The target is a PhnB-like domain-containing protein from Actinomycetes, and the sequence used here may be a single domain of it. The site spans helical and strand residues near its N-terminus, together with a strand and loop farther along the chain. The binder was a 118-residue nanobody, numbered sequentially rather than by an antibody scheme. None of these binders was made or assayed, so every structure and outcome is a computed prediction.

Target sequence: MSFLVSCTDQDEVDYYWSRLTDGGQESQCGWCKDRYGLSWQIVPERLFELLTDPEPARAVAATKAMRGMRKIVIADLEEAVGQV

Starting nanobody: QVKLEESGGGLVQAGGSLRLSCAASGRTYSIDAMGWFRQTPGKERELVAAIRVERGRTHYADSVKGRFTISRDNAKSTVYLQMNSLKPEDTAVYYCAALNIRLLEWYWGPGTQVTVSS

Backbone model:
Amino acid sequence: MSFLVSCTDQDEVDYYWSRLTDGGQESQCGWCKDRYGLSWQIVPERLFELLTDPEPARAVAATKAMRGMRKIVIADLEEAVGQV
Amino acid sequence: QVKLEESGGGLVQAGGSLRLSCAASGRTYSIDAMGWFRQTPGKERELVAAIRVERGRTHYADSVKGRFTISRDNAKSTVYLQMNSLKPEDTAVYYCAALNIRLLEWYWGPGTQVTVSS
């Protein structure tokens, strides 16, 4: 069983990530497990916008940047997309 | 506030069956998932089974798959755990739990003892 949390900004991402990984485990691409072993994905709404960007190079850059992350950091996504 | 009350625990011989019930009351509209955890002395609570309120998706611990079934009565805010083919290692206090995702809050019942004799 897994839960998806859609966050409006980095503060909300950081809030859920820190609360859920306290006693839990970090994983990749915004995934983590809580202290009970339940899986969560913590994703900002901005990620969905970038992954569906009409410019393919920008969507690919966002995907590649996300795959290198544990907690998703919006600023790092924006930087990767801005370099294309 | 959400209040949970379990029933249906007891003593049963190995290979037997037992059905647990959990009734939720209070602010039940805020519950996103319900489930069952169990705990033996000296260990942390472990997830046994869970069900999503929305669409009724279920999850089971590997140790109980094929033997336990979780179900929910939406009209009564009640969940059930049907436990078949019980083993002595299933002996534990079983806790009903409810989760509010937005608040990251777990609500717990007082627990009901299940004892499986060999």
């Amino acid at each position: 069983m897994s839960f998806l949390v859609s966050c409006t900004d980095q503060d909300e991402v950081d809030y859920y990530w820190s609360r859920l990984t306290d006693g839990g485990q970090e994983s990749q691409c915004g995934w983590c497990k809580d202290r009970y072993g339940l899986s969560w994905q913590i994703v900002p709404e901005r990620l969905f916008e970038l992954l569906t960007d009409p410019e393919p190079a920008r969507a690919v850059a966002a995907t590649k940047a996300m795959r290198g992350m544990r907690k998703i950091v919006i600023a790092d996504l924006e930087e990767a997309v801005g370099q294309v | 506030q959400v209040k949970l009350e379990e029933s249906g625990g007891g003593l049963v011989q190995a290979g037997g069956s037992l059905r647990l019930s959990c009734a939720a009351s209070g602010r039940t509209y805020s519950i996103d998932a319900m489930g069952w955890f169990r705990q033996t002395p000296g260990k942390e609570r472990e997830l046994v089974a869970a069900i999503r309120v929305e669409r009724g998706r279920t999850h089971y611990a590997d140790s109980v798959k094929g033997r336990f079934t979780i179900s929910r009565d939406n009209a009564k805010s009640t969940v059930y755990l049907q436990m078949n083919s019980l083993k002595p290692e299933d002996t534990a206090v079983y806790y009903c739990a409810a989760l509010n995702i937005r608040l990251l809050e777990w609500y717990w019942g007082p627990g009901t003892q299940v004892t499986v004799s060999s």

In the starting model, the nanobody covered a largely hydrophobic surface. Its CDR2 residues A50, R52 and H59 gathered around target M1, while A33, R52, L99 and I101 met target F3. CDR3 lay across target W40, with L104 reaching the helical residues Y16, R19 and L20. Binder W106 and the framework residues F37, L47 and W108 covered target Y36 and L38. Each trial was built on, and compared with, the best design up to that point, called the parent.

In trial 1, the binder bearing R57N/W106Y was predicted to outperform the starting design by a wide margin. In CDR2, R57 had only grazed target M1, and the asparagine made no lasting contact. In CDR3, W106 had rested against target Y36 and L38; the tyrosine kept Y36, gave up L38, and both leaned on and hydrogen-bonded to target D34. A phenol suits such a spot, offering a ring to the aromatic neighbor and a hydroxyl to the carboxylate. That seems the likelier source of the gain, although the two mutations were not separated. Both were carried forward.

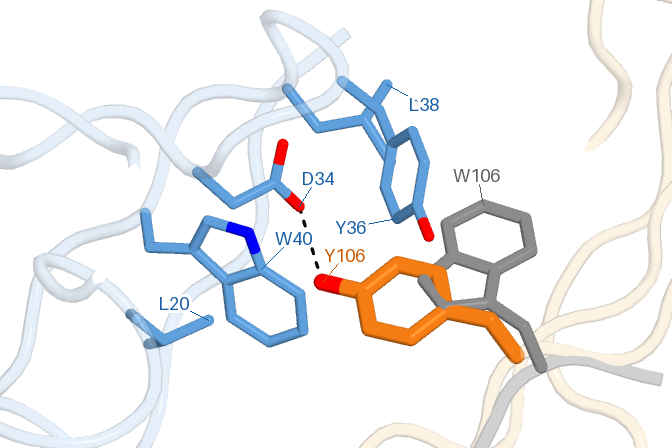
W106Y beside target D34, Y36 and L38, with the old side chain in gray, the new one in orange and target residues in blue. Only one of the repeated predictions is pictured each time, with dashes for its possible hydrogen bonds; a bond that most other predictions lack is treated as absent in the text.

Once I51V/Y106W was introduced in trial 2, the modelled interaction weakened sharply. Position 51 in CDR2 just brushed target M1 with either side chain. The restored tryptophan touched target L38 but lost the tyrosine's contacts with D34 and Y36, and binder W108 also came away from Y36. New contacts from binder L47 and H59 to target L38 evidently did not compensate. This again pointed to position 106, though a contribution from the valine could not be excluded.

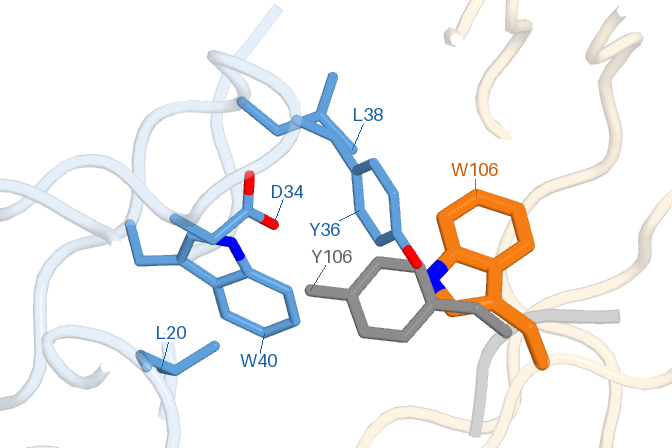
Y106W, shown with target D34, Y36, L38 and W40.

Trial 3, L103Q/Y106L, gave a much worse predicted binder. The complex could not be modelled with confidence, so there were no new contacts to read. Binder L103, in CDR3, had made no stable contact with the target, whereas Y106 had engaged D34 and Y36. Leucine has neither a ring nor a hydrogen-bond donor to offer those residues, but the glutamine might also have disturbed the loop.

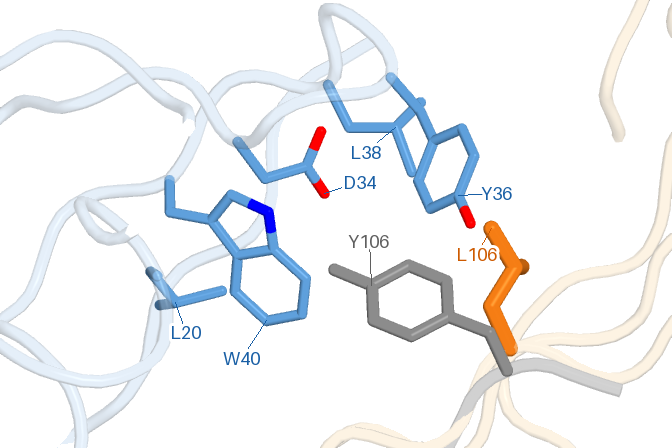
Y106L, with target L20, D34, Y36, L38 and W40 drawn around it.

In trial 4, R102D greatly weakened predicted binding, and no reliable binding geometry emerged. In the parent, this CDR3 arginine formed a salt bridge with target E12, lay against target Y16, and hydrogen-bonded to that tyrosine, including through its own backbone. Aspartate is far shorter and would bring a negative charge toward E12. Lost reach and electrostatic repulsion are both plausible causes, and this one substitution could not distinguish them.

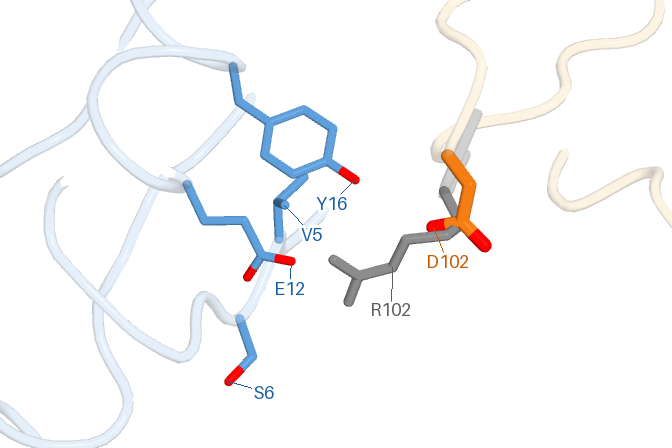
R102D near target V5, S6, E12 and Y16.

Trial 5 evaluated A33D, and the computed effect on binding was strongly unfavorable. The alanine, in CDR1, had set its methyl group against target F3; with aspartate, the nanobody's placement became uncertain. Burying a carboxylate against a phenyl ring strips it of water without supplying a polar partner, which probably explains the loss.

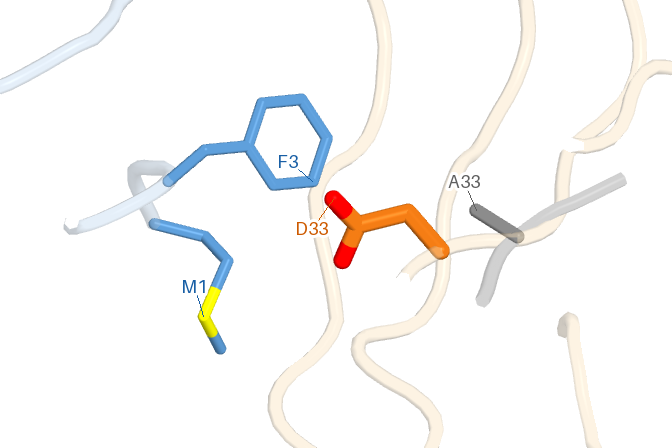
A33D next to target M1 and F3.

For A50W/Y106H, in trial 6, the prediction was severe destabilization of binding, with no trustworthy model of the complex. Binder A50 had sat against target M1, where an indole may simply not fit. Histidine at 106 is aromatic and can donate a hydrogen bond, but it is shorter than tyrosine and might not reach target D34. Either mutation, or both, could have been responsible.

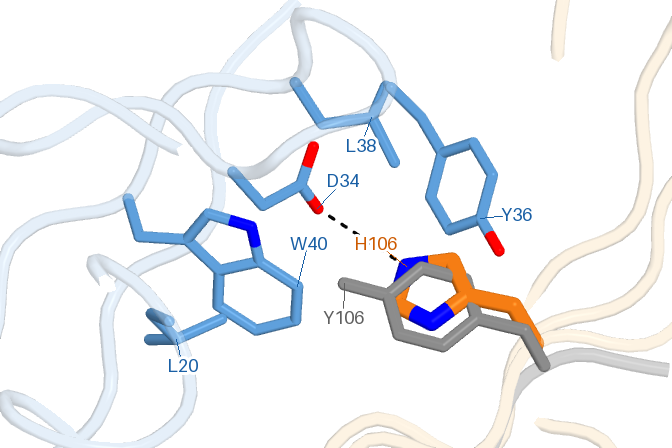
Y106H among target D34, Y36, L38 and W40.

The binder bearing L103P, in trial 7, was predicted to do far better than the parent. The leucine had had no regular partner on the target, and the proline only skimmed target Y15 and Y16, so the informative changes were in its neighbors. Binder I101 gained a backbone hydrogen bond to target Y16, and the backbone of L104 gained hydrogen bonds to target Y15 and R19. In exchange, binder R102 lost its backbone bond to Y16, I101 left target F3, and L104 no longer packed against R19. Proline restricts the main chain, and I would infer that it held CDR3 in a shape that presented its peptide groups to the target helix. This design became the parent.

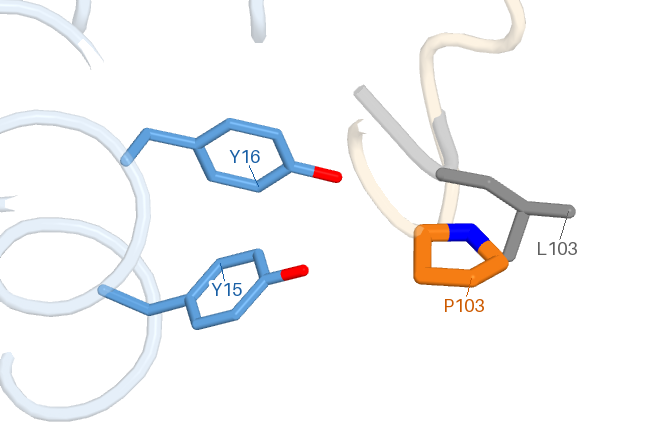
L103P alongside target Y15 and Y16.

With Y106T introduced in trial 8, the computed interaction became much weaker. Threonine made no persistent contact with the target, so the hydrogen bond to D34 and the packing against D34 and Y36 all disappeared. Binder L47 picked up target L38, and I101 returned to target F3, without making up the difference. Here position 106 was changed alone, and a hydroxyl was not enough, presumably because it needs the length of the ring to reach D34.

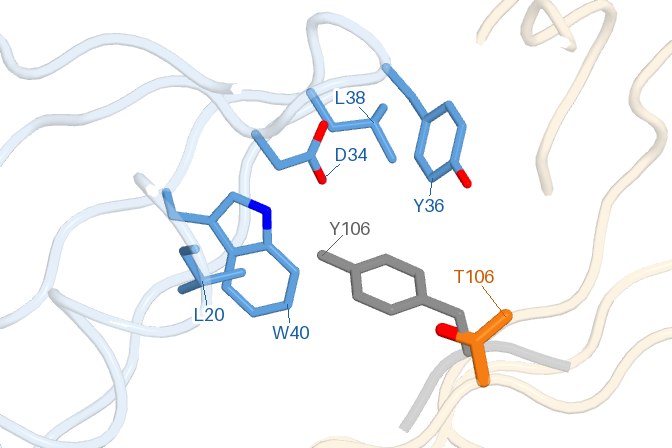
Y106T in the vicinity of target D34, Y36 and L38.

Trial 9, P103Y, produced a far poorer binder by prediction. The tyrosine made only glancing contact with target Y15 and R19, much as the proline had with Y15 and Y16. Around it, the loop partly reverted to its earlier arrangement: I101 met target F3 again, L104 lay against target R19, and the backbone hydrogen bond to target Y16 passed from I101 back to R102. Binder R102 also lost its salt bridge with target E12 and a hydrogen bond to the backbone of target S6. With both leucine and tyrosine well behind proline, position 103 appeared to matter for loop conformation more than for the surface it buried.

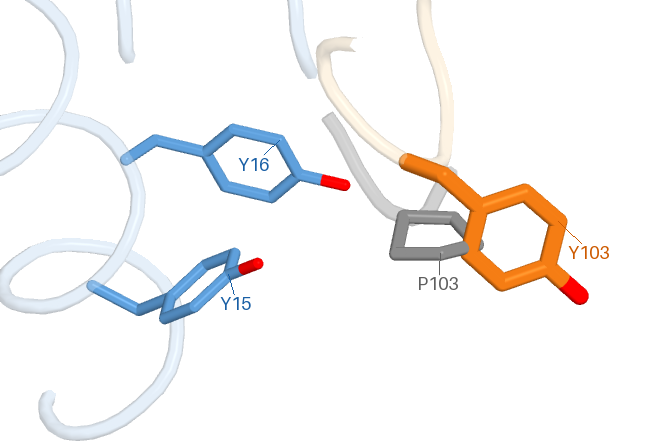
P103Y, shown with target Y15 and Y16.

In trial 10, I101L weakened predicted binding, though less drastically. Both side chains lay against target W40, and the backbone hydrogen bond to target Y16 survived, so the contacts do not explain the result. The β-branched isoleucine may have fitted the space or steadied CDR3 better than its isomer.

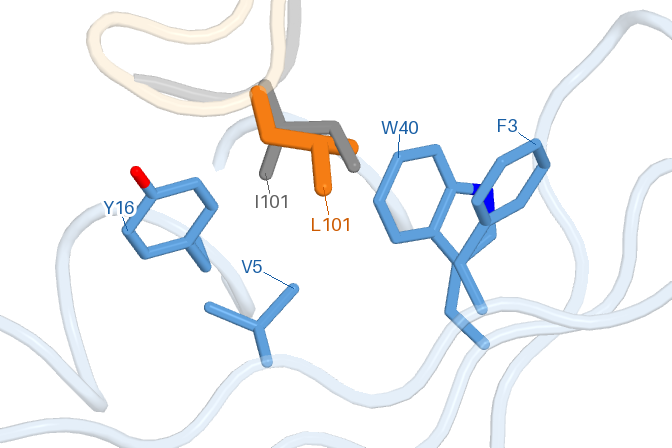
I101L among target F3, V5, Y16 and W40.

A33I was examined in trial 11, and its predicted effect was unfavorable. The isoleucine kept the alanine's contact with target F3 and added one with M1, but across the interface binder Y106 stopped packing against target D34. The extra bulk may have nudged the whole nanobody out of its preferred seat. Taken with A33D, this suggested that a larger nonpolar group was less damaging here than a charge, and that small and nonpolar was better than either.

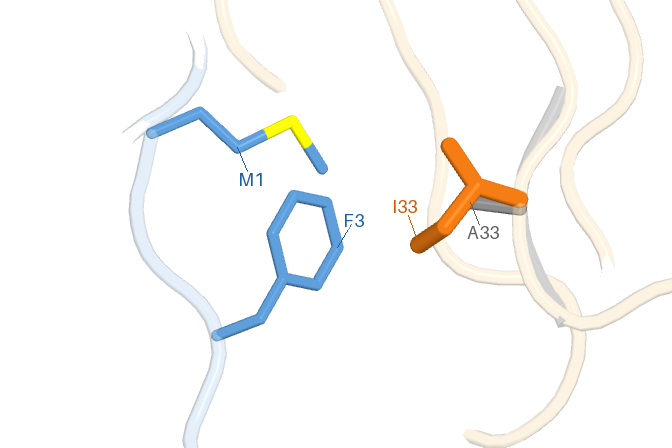
A33I beside target M1 and F3.

The mutation in trial 12, R52L, was essentially neutral for computed binding. The CDR2 arginine had lain against target M1 and F3 and hydrogen-bonded to the backbone of S2. Leucine retained only the M1 contact, while binder L47 gained one with the same methionine. The positive charge and the hydrogen bond thus seemed dispensable, perhaps because nonpolar cover for M1 made up for them. With nothing gained, the parent kept its arginine.

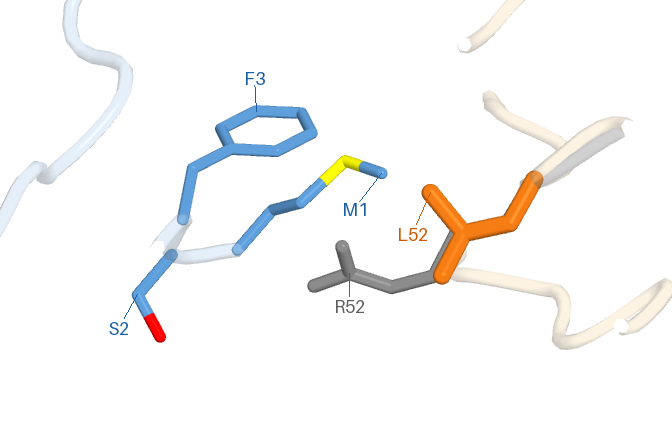
R52L near target M1, S2 and F3.

The binder bearing R52D/I101P, in trial 13, fell far short of the parent in the prediction. Aspartate hardly reached target M1 and lost the arginine's contacts with S2 and F3, although binder H59 gained a hydrogen bond to the M1 backbone. Proline at 101 preserved both the contact with target W40 and the backbone hydrogen bond to Y16, but binder L104 lost its bond to target Y15. A carboxylate is a poor match for methionine and phenylalanine, and a second proline may have strained CDR3; the loss could not be apportioned between them.

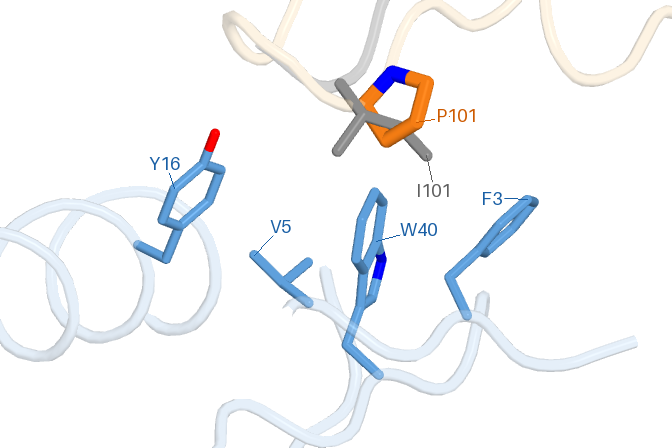
I101P, with target F3, V5, Y16 and W40 drawn.

When Y106I was introduced in trial 14, the modelled interaction weakened greatly. Like threonine, isoleucine found no stable partner, leaving target D34 and Y36 without the tyrosine's contacts. The same secondary contacts appeared, from binder L47 to target L38 and from I101 to target F3. Hydrophobicity alone evidently could not stand in for the phenol.

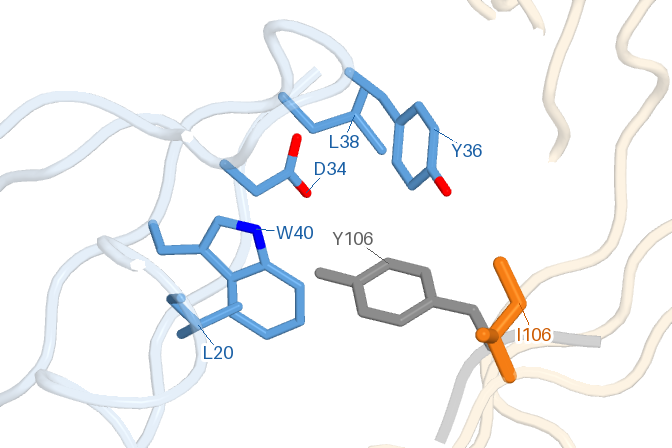
Y106I, shown against target D34, Y36 and L38.

Trial 15, Y106K, yielded a much worse binder in the calculation. Lysine might in principle have paired with target D34, but it did not, and merely brushed Y36. Binder L47 and I101 again picked up target L38 and F3, respectively, while L104 lost its backbone hydrogen bonds to target Y15 and R19. A flexible cation seemed unable to replace a rigid ring that both located the donor and helped seat the adjoining loop.

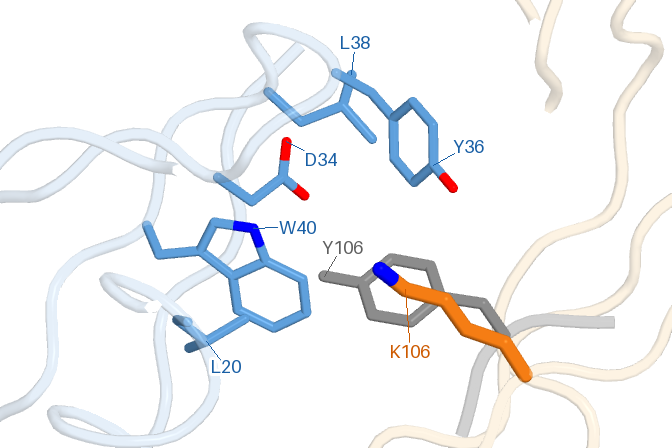
Y106K close to target D34, Y36 and L38.

In trial 16, L99F/L104Q cut predicted binding steeply and left the complex without a dependable model. Binder L99 had bridged target F3 and W40, and L104 had nestled among target Y15, Y16, L20 and W40 while its backbone bonded to Y15 and R19. Phenylalanine may have crowded the first spot, and glutamine would put a polar amide into the hydrophobic second one. Neither mutation was tried alone.

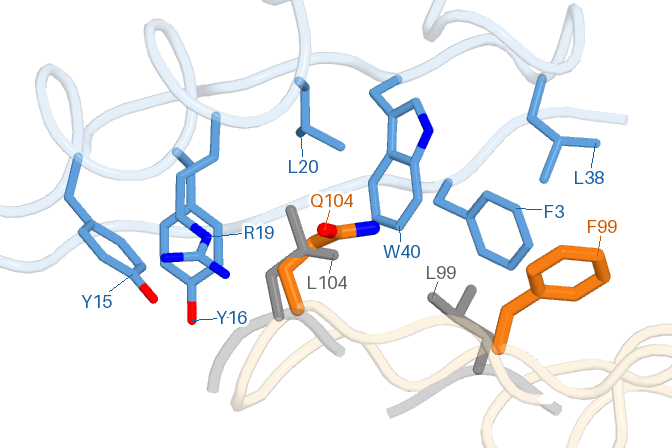
L99F/L104Q among target F3, Y15, Y16, L20 and W40.

The best design overall was the one from trial 7, carrying R57N/L103P/W106Y. It was predicted to bind far better than the starting nanobody, and its interface was modelled with confidence.

Final nanobody: QVKLEESGGGLVQAGGSLRLSCAASGRTYSIDAMGWFRQTPGKERELVAAIRVERGNTHYADSVKGRFTISRDNAKSTVYLQMNSLKPEDTAVYYCAALNIRPLEYYWGPGTQVTVSS

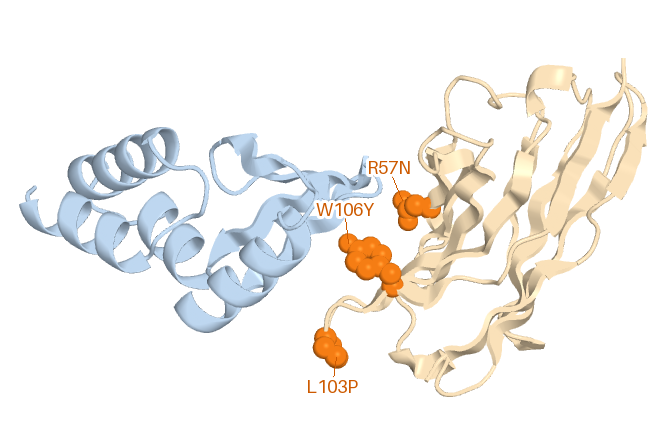
The whole final complex, with the target in pale blue, the binder in pale orange and the side chains that differ from the start as orange spheres.

Against this target, the predictions favor a closely fitted hydrophobic center with precisely placed polar contacts around it, carried mostly by CDR3. They favor tyrosine at binder position 106, its ring against target Y36 and its hydroxyl toward D34; arginine at 102, reaching target E12 and the S6 backbone; and proline at 103, which appears to align the backbone of 101 and 104 with target Y15, Y16 and R19. Isoleucine at 101 and leucines at 99 and 104 cover target W40 and its neighbors, though the leucines were only changed together. Near target M1 and F3, the models prefer alanine at 33 and accept arginine or leucine at 52, while the evidence for alanine at 50 comes only from a double mutant. They argue against acidic side chains facing target F3 or E12, added bulk at 33, and giving up the proline at 103 or the tyrosine at 106.